# Fitting a minibinder to Nocardia LpqN

The starting design was a 70-residue, three-helix minibinder set against lipoprotein LpqN from Nocardia.

Target sequence: MNQSLAEYLHGREIRIIPVHTDTIGAPDIRVVPPEGWLEIGQDAMPGAYAAWANPSADGGGWADNVLVMVGRLTERVDSSELMDCAFVDSRRLPSWIEQSAEFVDCDGYRAATISGLYTGGELRVRTRTQYLLIDVLDHDYLVQYTATVAADSAAWDIIDLPSPLSVVWPPRGC

Starting binder: MEEFDLEILKELGKEFYEKLKKTKFEEFEKAVDKFKEKFKEKLKKKKGKSGIAALNFIYNTYRQIKIFLV

The predicted pose of the binder on its target:
């Protein structure tokens, strides 16, 4: 059985400290949301680096969304060991049907990206999650990008792009 | 008229965050499911269908960010 990211970090007692867009010295992560999507603030998503949702969610009970989480690891890790664990959390989602799972380059970083369908509560949704580990000075930062739309949503073709996020240099505060 | 209810979203997001960050690693998925069912019943009595989309958003996003919460 492959180990998940969550199990890898938990077994080593490594915690993640949330990073926000105003955190000095941390990576600057940029995502361009679709036109018209509403930015979701920290009062609704505490700890999130950024989040957006399509406010025009109809009577289907789902709002298409993008979530970015960034956090500093309390200890350094082997990036290859961590990224080898990257697909397991998605594959354990309820009724997961995988579309893709691969490693890609993201601005010089080896990123793990995975997409598929799963049952979120009572709804079928389609998701892509991408992880990357960024080292800045003596710290490791884990980035999670997750886009989730209703299984039939036309928004998938707009948001499921080859490079959904960018790592901007220099780090914030420079 | 089936708008994404931002006020319900804020209430649910805060509640899920505060409860889940205190949850044992092994209990996380059960806790997320439990909170969804609890608030689904509450929302049916007070908010009807308008709040269910906010609940589904919070439930599904929090289920996918375990490593940042525990």
């Amino acid at each position: 059985m492959n180990q998940s990211l969550a199990e890898y970090l938990h077994g080593r007692e490594i915690r993640i400290i949330p990073v926000h867009t105003d955190t000095i010295g941390a990576p600057d992560i940029r995502v361009v949301p679709p036109e018209g999507w509403l930015e979701i603030g920290q009062d609704a998503m505490p700890g999130a680096y950024a989040a957006w949702a399509n406010p025009s969610a109809d009577g289907g009970g789902w709002a298409d969304n993008v979530l970015v989480m960034v956090g500093r690891l309390t200890e350094r890790v082997d990036s290859s060991e961590l990224m080898d664990c990257a697909f397991v959390d998605s594959r354990r989602l309820p009724s997961w049907i995988e579309q893709s799972a691969e490693f890609v380059d993201c601005d010089g970083y080896r990123a793990a990206t995975i997409s598929g369908l799963y049952t979120g509560g009572e709804l079928r949704v389609r998701t892509r999650t991408q992880y990357l580990l960024i080292d800045v000075l003596d710290h490791d930062y884990l980035v999670q990008y997750t886009a989730t739309v209703a299984a039939d949503s036309a928004a998938w073709d707009i948001i499921d792009l080859p490079s959904p996020l960018s790592v901007v240099w220099p780090p914030r505060g420079c | 008229m089936e708008e994404f209810d931002l006020e319900i979203l804020k209430e649910l997001g805060k509640e899920f965050y505060e409860k889940l960050k205190k949850t044992k690693f092994e209990e996380f998925e059960k806790a997320v499911d439990k909170f969804k069912e609890k608030f689904k019943e509450k929302l049916k009595k007070k908010k009807g269908k308008s709040g269910i989309a906010a609940l589904n958003f919070i439930y599904n996003t929090y289920r996918q960010i375990k490593i940042f919460l525990v």

Every structure and binding outcome here was computed, and none was measured.

Helix 3 of the binder made most of the contacts. Its I67 and F68 sat among the target's I16, L142 and neighboring hydrophobic residues, while its Q64 hydrogen-bonded to the target's Y118, Q144 and T148. Helix 1 lay along the target's loop from L38 to P46, and helix 2 placed F25 against a target helix. Each design below was made from, and compared with, the best one so far, called the parent.

## 1. L6S and F57M

In the L6S, F57M mutant, predicted binding was preserved. The small, polar S6 lost helix 1's contact with the target's L38. On helix 3, F57 had rested on the target's M45, A53 and N65, whereas the flexible M57 reached I40 and N65. The binder's T61 also picked up the target's M45 and L67, perhaps offsetting the losses. The parent stayed.

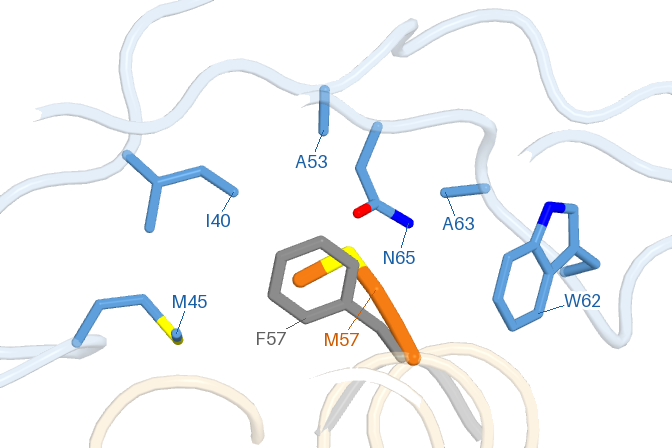
F57M near the target's I40, M45, A53 and N65, with the old side chain gray, the new one orange and target residues blue. Dashes in these pictures mark polar contacts in a single prediction; only those that persist from model to model count as bonds in the text.

## 2. F57V

Carrying F57V, the binder was predicted to attach more firmly. Valine traded the ring's contacts for the target's W62 and A63, and the binder's T61 settled against the target's M45. That T61 contact had also appeared in design 1 without a net gain, so the benefit may have come from a compact side chain fitting beside W62. This design became the parent.

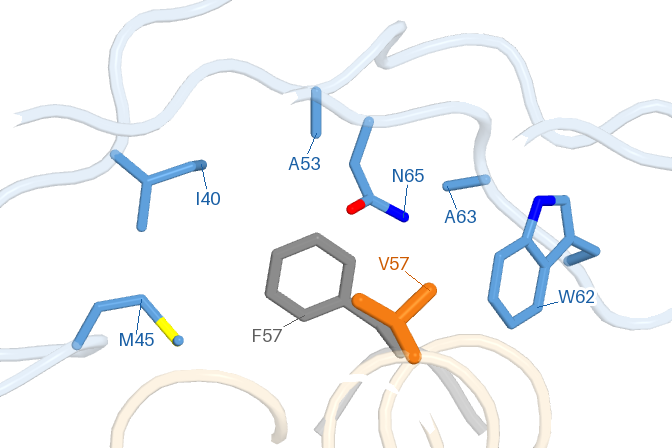
F57V among the target's M45, A53, W62, A63 and N65.

## 3. A53F and I67N

The computed effect of A53F with I67N was a large reduction in binding. On helix 3, F53 kept the target's G61 but exchanged W62 for A57. N67 stayed near the target's L5, A6 and I16 but lost Y131, and the binder's Q64 no longer packed against the target's L93 and Y118. A polar amide in hydrophobic surroundings and a bulky ring against a loop were both plausible costs. Neither substitution was kept.

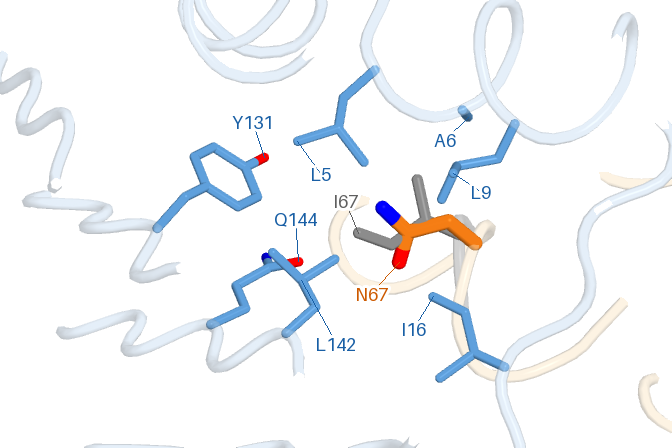
I67N beside the target's L5, A6, I16 and Y131.

## 4. N60Q and I65S

N60Q and I65S left the binder neither tighter nor looser in the prediction. N60 had hydrogen-bonded to the target's Y118. The longer Q60 bonded to the backbone of G120 instead, still lying against W62 and Y118. Serine at 65 touched the target's M69, as isoleucine had. One hydrogen bond may simply have replaced another, and the parent was retained.

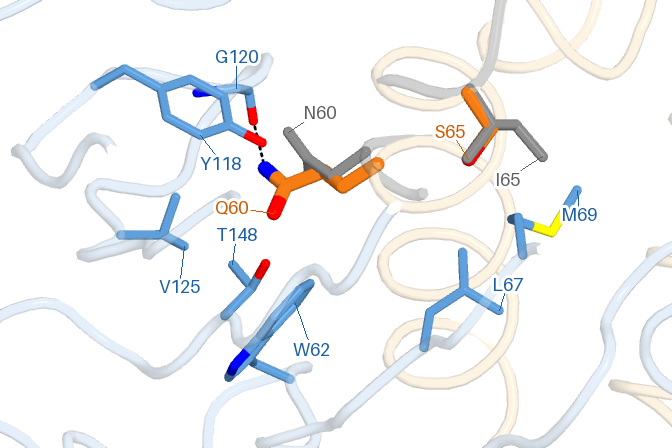
N60Q and I65S with the target's W62, M69, Y118 and G120.

## 5. Y62Q and Q64E

With Y62Q and Q64E, the binder's expected affinity fell sharply. Q62 lost the tyrosine's hold on the target's M45. E64 still bonded to the target's Q144 and T148 and now touched T146, but let go of L93 and Y118. The binder's Y59 and N60 also left the target's G120.

Glutamate carries a charge that is costly to bury, and its side chain cannot normally donate a hydrogen bond as glutamine's does. Either that or the missing ring could have caused the drop. Both substitutions were discarded.

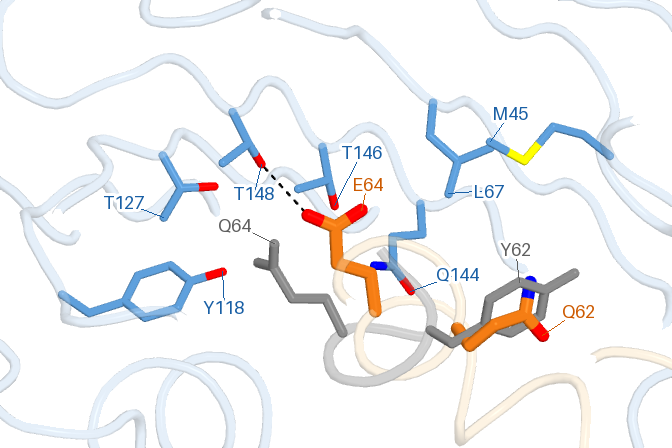
Q64E and Y62Q with the target's M45, Y118, Q144 and T148.

## 6. L9M and G13L

The L9M, G13L mutant showed greatly diminished binding in the model. On helix 1, M9 kept the target's I40 but lost A44, and L13, like the glycine before it, only grazed that loop. The binder's K10, T61 and K66 lost packing against the target's D43, M45 and A6, respectively. Added bulk at 13 may have shifted the binder, though methionine's part could not be separated. The parent stood.

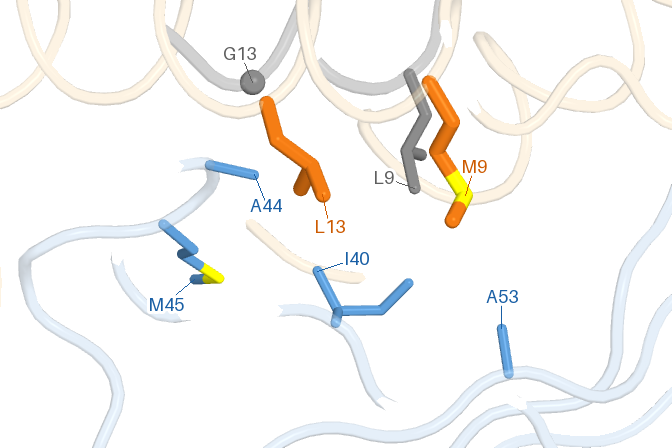
G13L and L9M facing the target's I40, A44 and M45.

## 7. I58L

Carrying I58L, the binder was predicted to attach about as firmly as the parent. Isoleucine at this helix 3 position had only brushed the target's A44 and M45, and leucine brushed M45. Such a peripheral site probably made little distinction between the isomers. The substitution was not adopted.

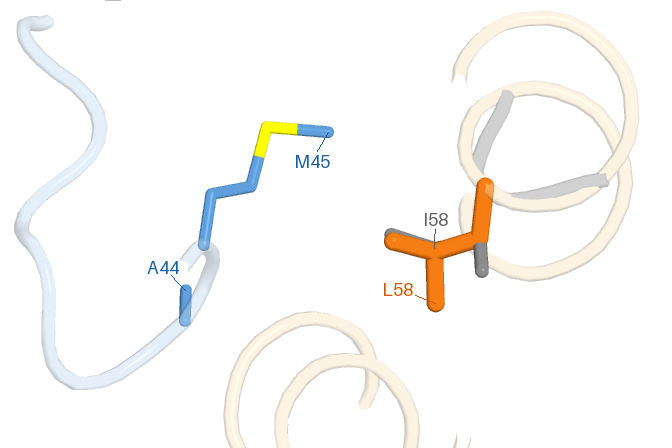
I58L near the target's A44 and M45.

## 8. F25L

The modelled effect of F25L on binding was neutral. From helix 2, leucine covered the same target residues as phenylalanine: A6, E7 and H10. An aromatic ring seemed unnecessary as long as a sizable hydrophobic group remained. The parent kept F25.

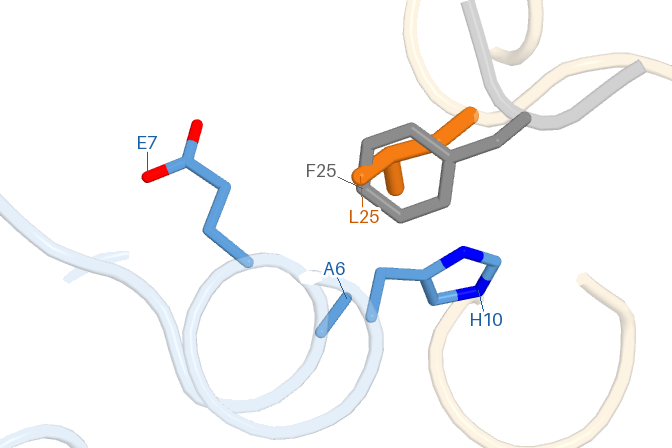
F25L against the target's A6, E7 and H10.

## 9. F25N

F25N made for a much looser binder in the prediction. Asparagine retained only the target's H10, while the binder's K66 lost the target's A6 and its Q64 lost L93. Since leucine had been tolerated, this patch probably needed nonpolar cover that a short amide could not supply. F25 stayed.

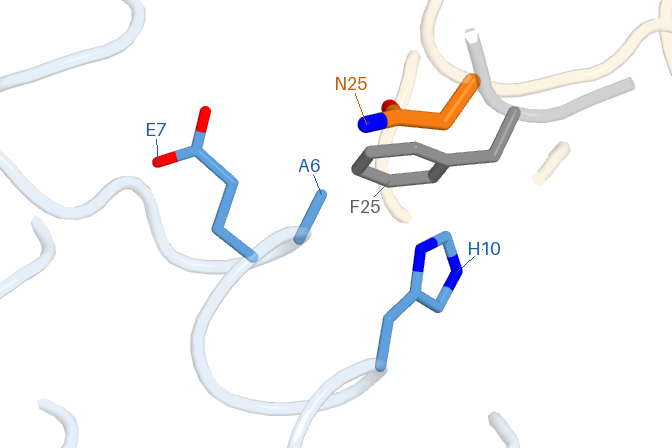
F25N beside the target's A6, E7 and H10.

## 10. K40L and I52E

With K40L and I52E, expected affinity held steady. Leucine removed helix 2's salt bridge to the target's E122, and E52, like I52, merely skimmed the target's G61. Salt bridges near water often contribute little, which may have been the case here. The parent was unchanged.

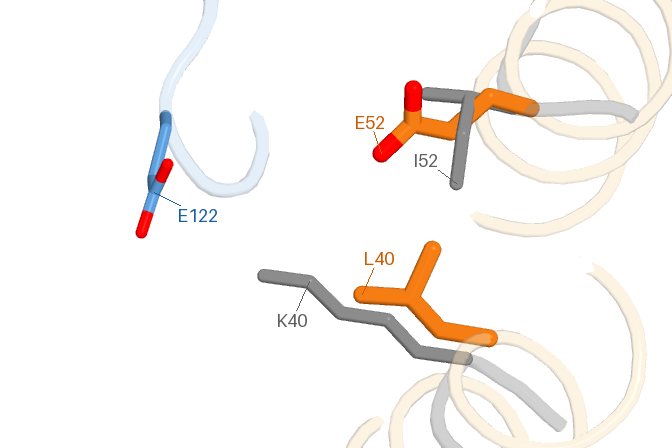
K40L and I52E, with the target's E122.

## 11. A53L

In the A53L mutant, predicted binding was diminished. Leucine touched the target's G61 and W62 just as alanine had, but the binder's Q64 lost the target's L93, as it had in design 3 with F53 present. A larger side chain here may have nudged helix 3 out of position. Alanine was kept.

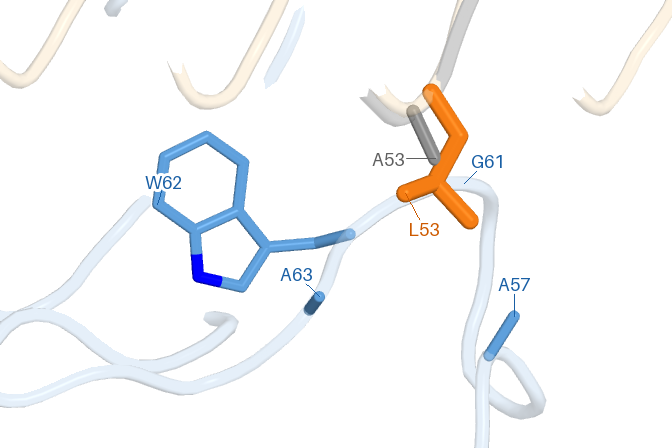
A53L against the target's G61 and W62.

## 12. K36Y and I67V

Carrying K36Y and I67V, the binder was computed to attach more firmly. On helix 2, tyrosine lay against the target's G121, which lysine had hardly reached. Glycine leaves backbone exposed that a flat ring can cover. V67 kept the target's L5 and A6 and exchanged I16 and Y131 for L142, remaining hydrophobic where N67 had not. The binder's K14 also met the target's D43. Neither substitution could be credited alone, and both entered the new parent.

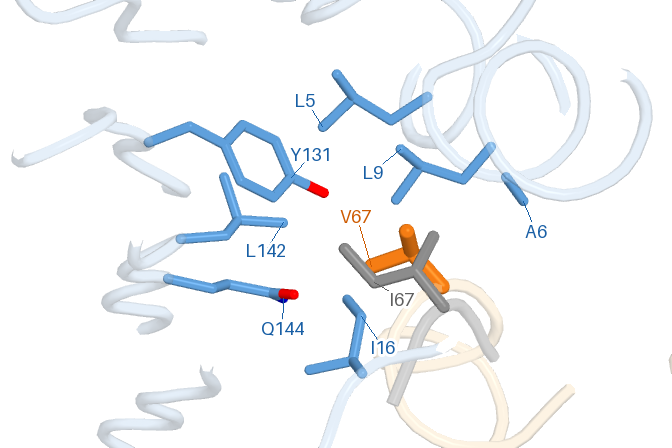
I67V among the target's L5, A6, I16, Y131 and L142.

## 13. F25L

The predicted effect of F25L on this parent was neutral. Leucine again matched the ring's contacts with the target's A6, E7 and H10, supporting the reading from design 8. It was not carried forward.

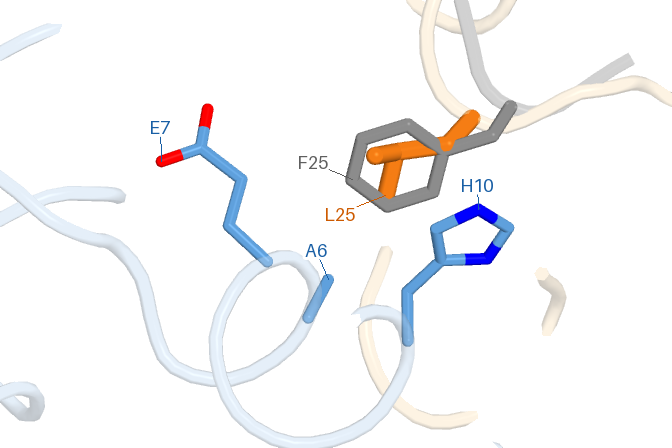
F25L with the target's A6, E7 and H10.

## 14. K10I and R63E

K10I with R63E gave a looser binder in the model. On helix 1, I10 still lay against the target's D43 and A44 but could not form lysine's salt bridge to D43. On helix 3, R63 had rested on the target's P94, whereas the shorter, oppositely charged E63 only grazed L93. Either loss could have mattered, and the parent was kept.

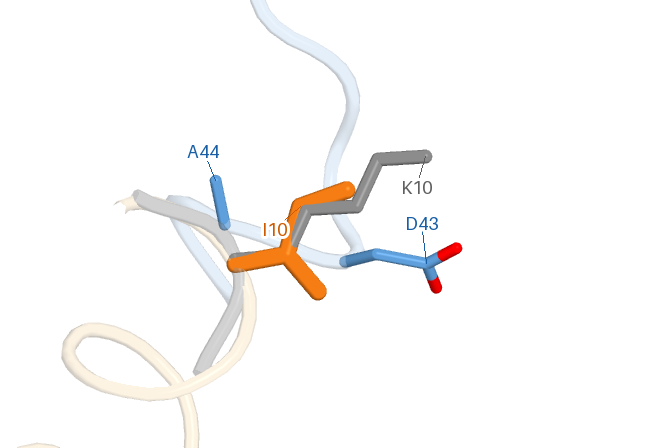
K10I beside the target's D43 and A44.

## 15. K10F and Y62F

With K10F and Y62F, expected affinity stayed about level. F10 covered the target's D43 and A44 without a salt bridge, and F62 held the target's M45 without tyrosine's hydroxyl. The bridge thus looked dispensable, casting suspicion on R63E in design 14, although the ring at 10 may have compensated in a way isoleucine could not. Neither substitution was adopted.

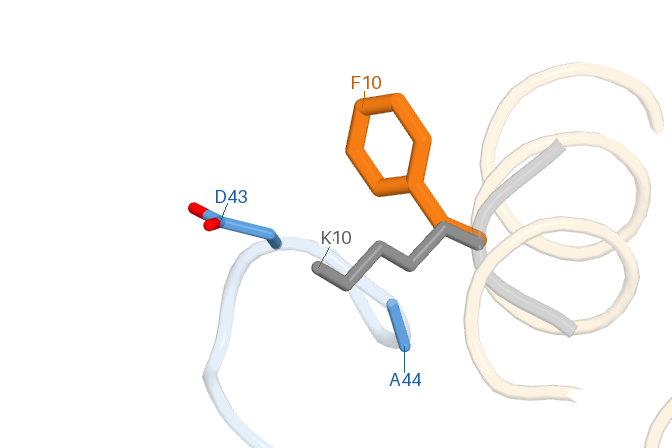
K10F beside the target's D43 and A44.

## What the predictions favor

The best binder was design 12, which carried K36Y, F57V and I67V. It was predicted to bind better than the start, with a confidently modelled interface.

Final binder: MEEFDLEILKELGKEFYEKLKKTKFEEFEKAVDKFYEKFKEKLKKKKGKSGIAALNVIYNTYRQIKVFLV

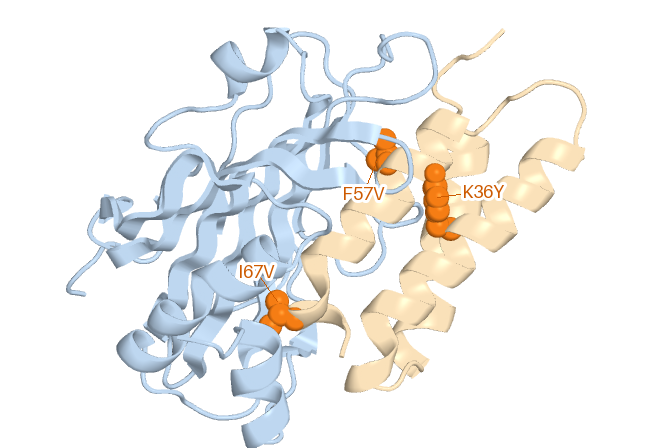
The final complex, with the target pale blue, the binder pale orange and side chains that differ from the start as orange spheres.

The predictions favored an interface carried by the binder's helix 3, with alanine at 53 and valine at 57 beside the target's W62. The best design also had an amide at 60, a ring at 62, arginine at 63, glutamine at 64 bonding into the target's strands, and hydrophobic residues at 67 and 68, though 68 was never varied. On helix 2, position 25 needed a sizable hydrophobe, and tyrosine at 36 accompanied a predicted gain. The salt bridges from binder positions 10 and 40 appeared optional.

The clearest things to avoid were leucine at 53 and asparagine at 25, each unfavorable by itself. A53F with I67N, Y62Q with Q64E, L9M with G13L, and K10I with R63E were disfavored as pairs. Together they suggested keeping bulk away from the target's close-lying loops, polar groups off its hydrophobic patches, and negative charge out of binder positions 63 and 64.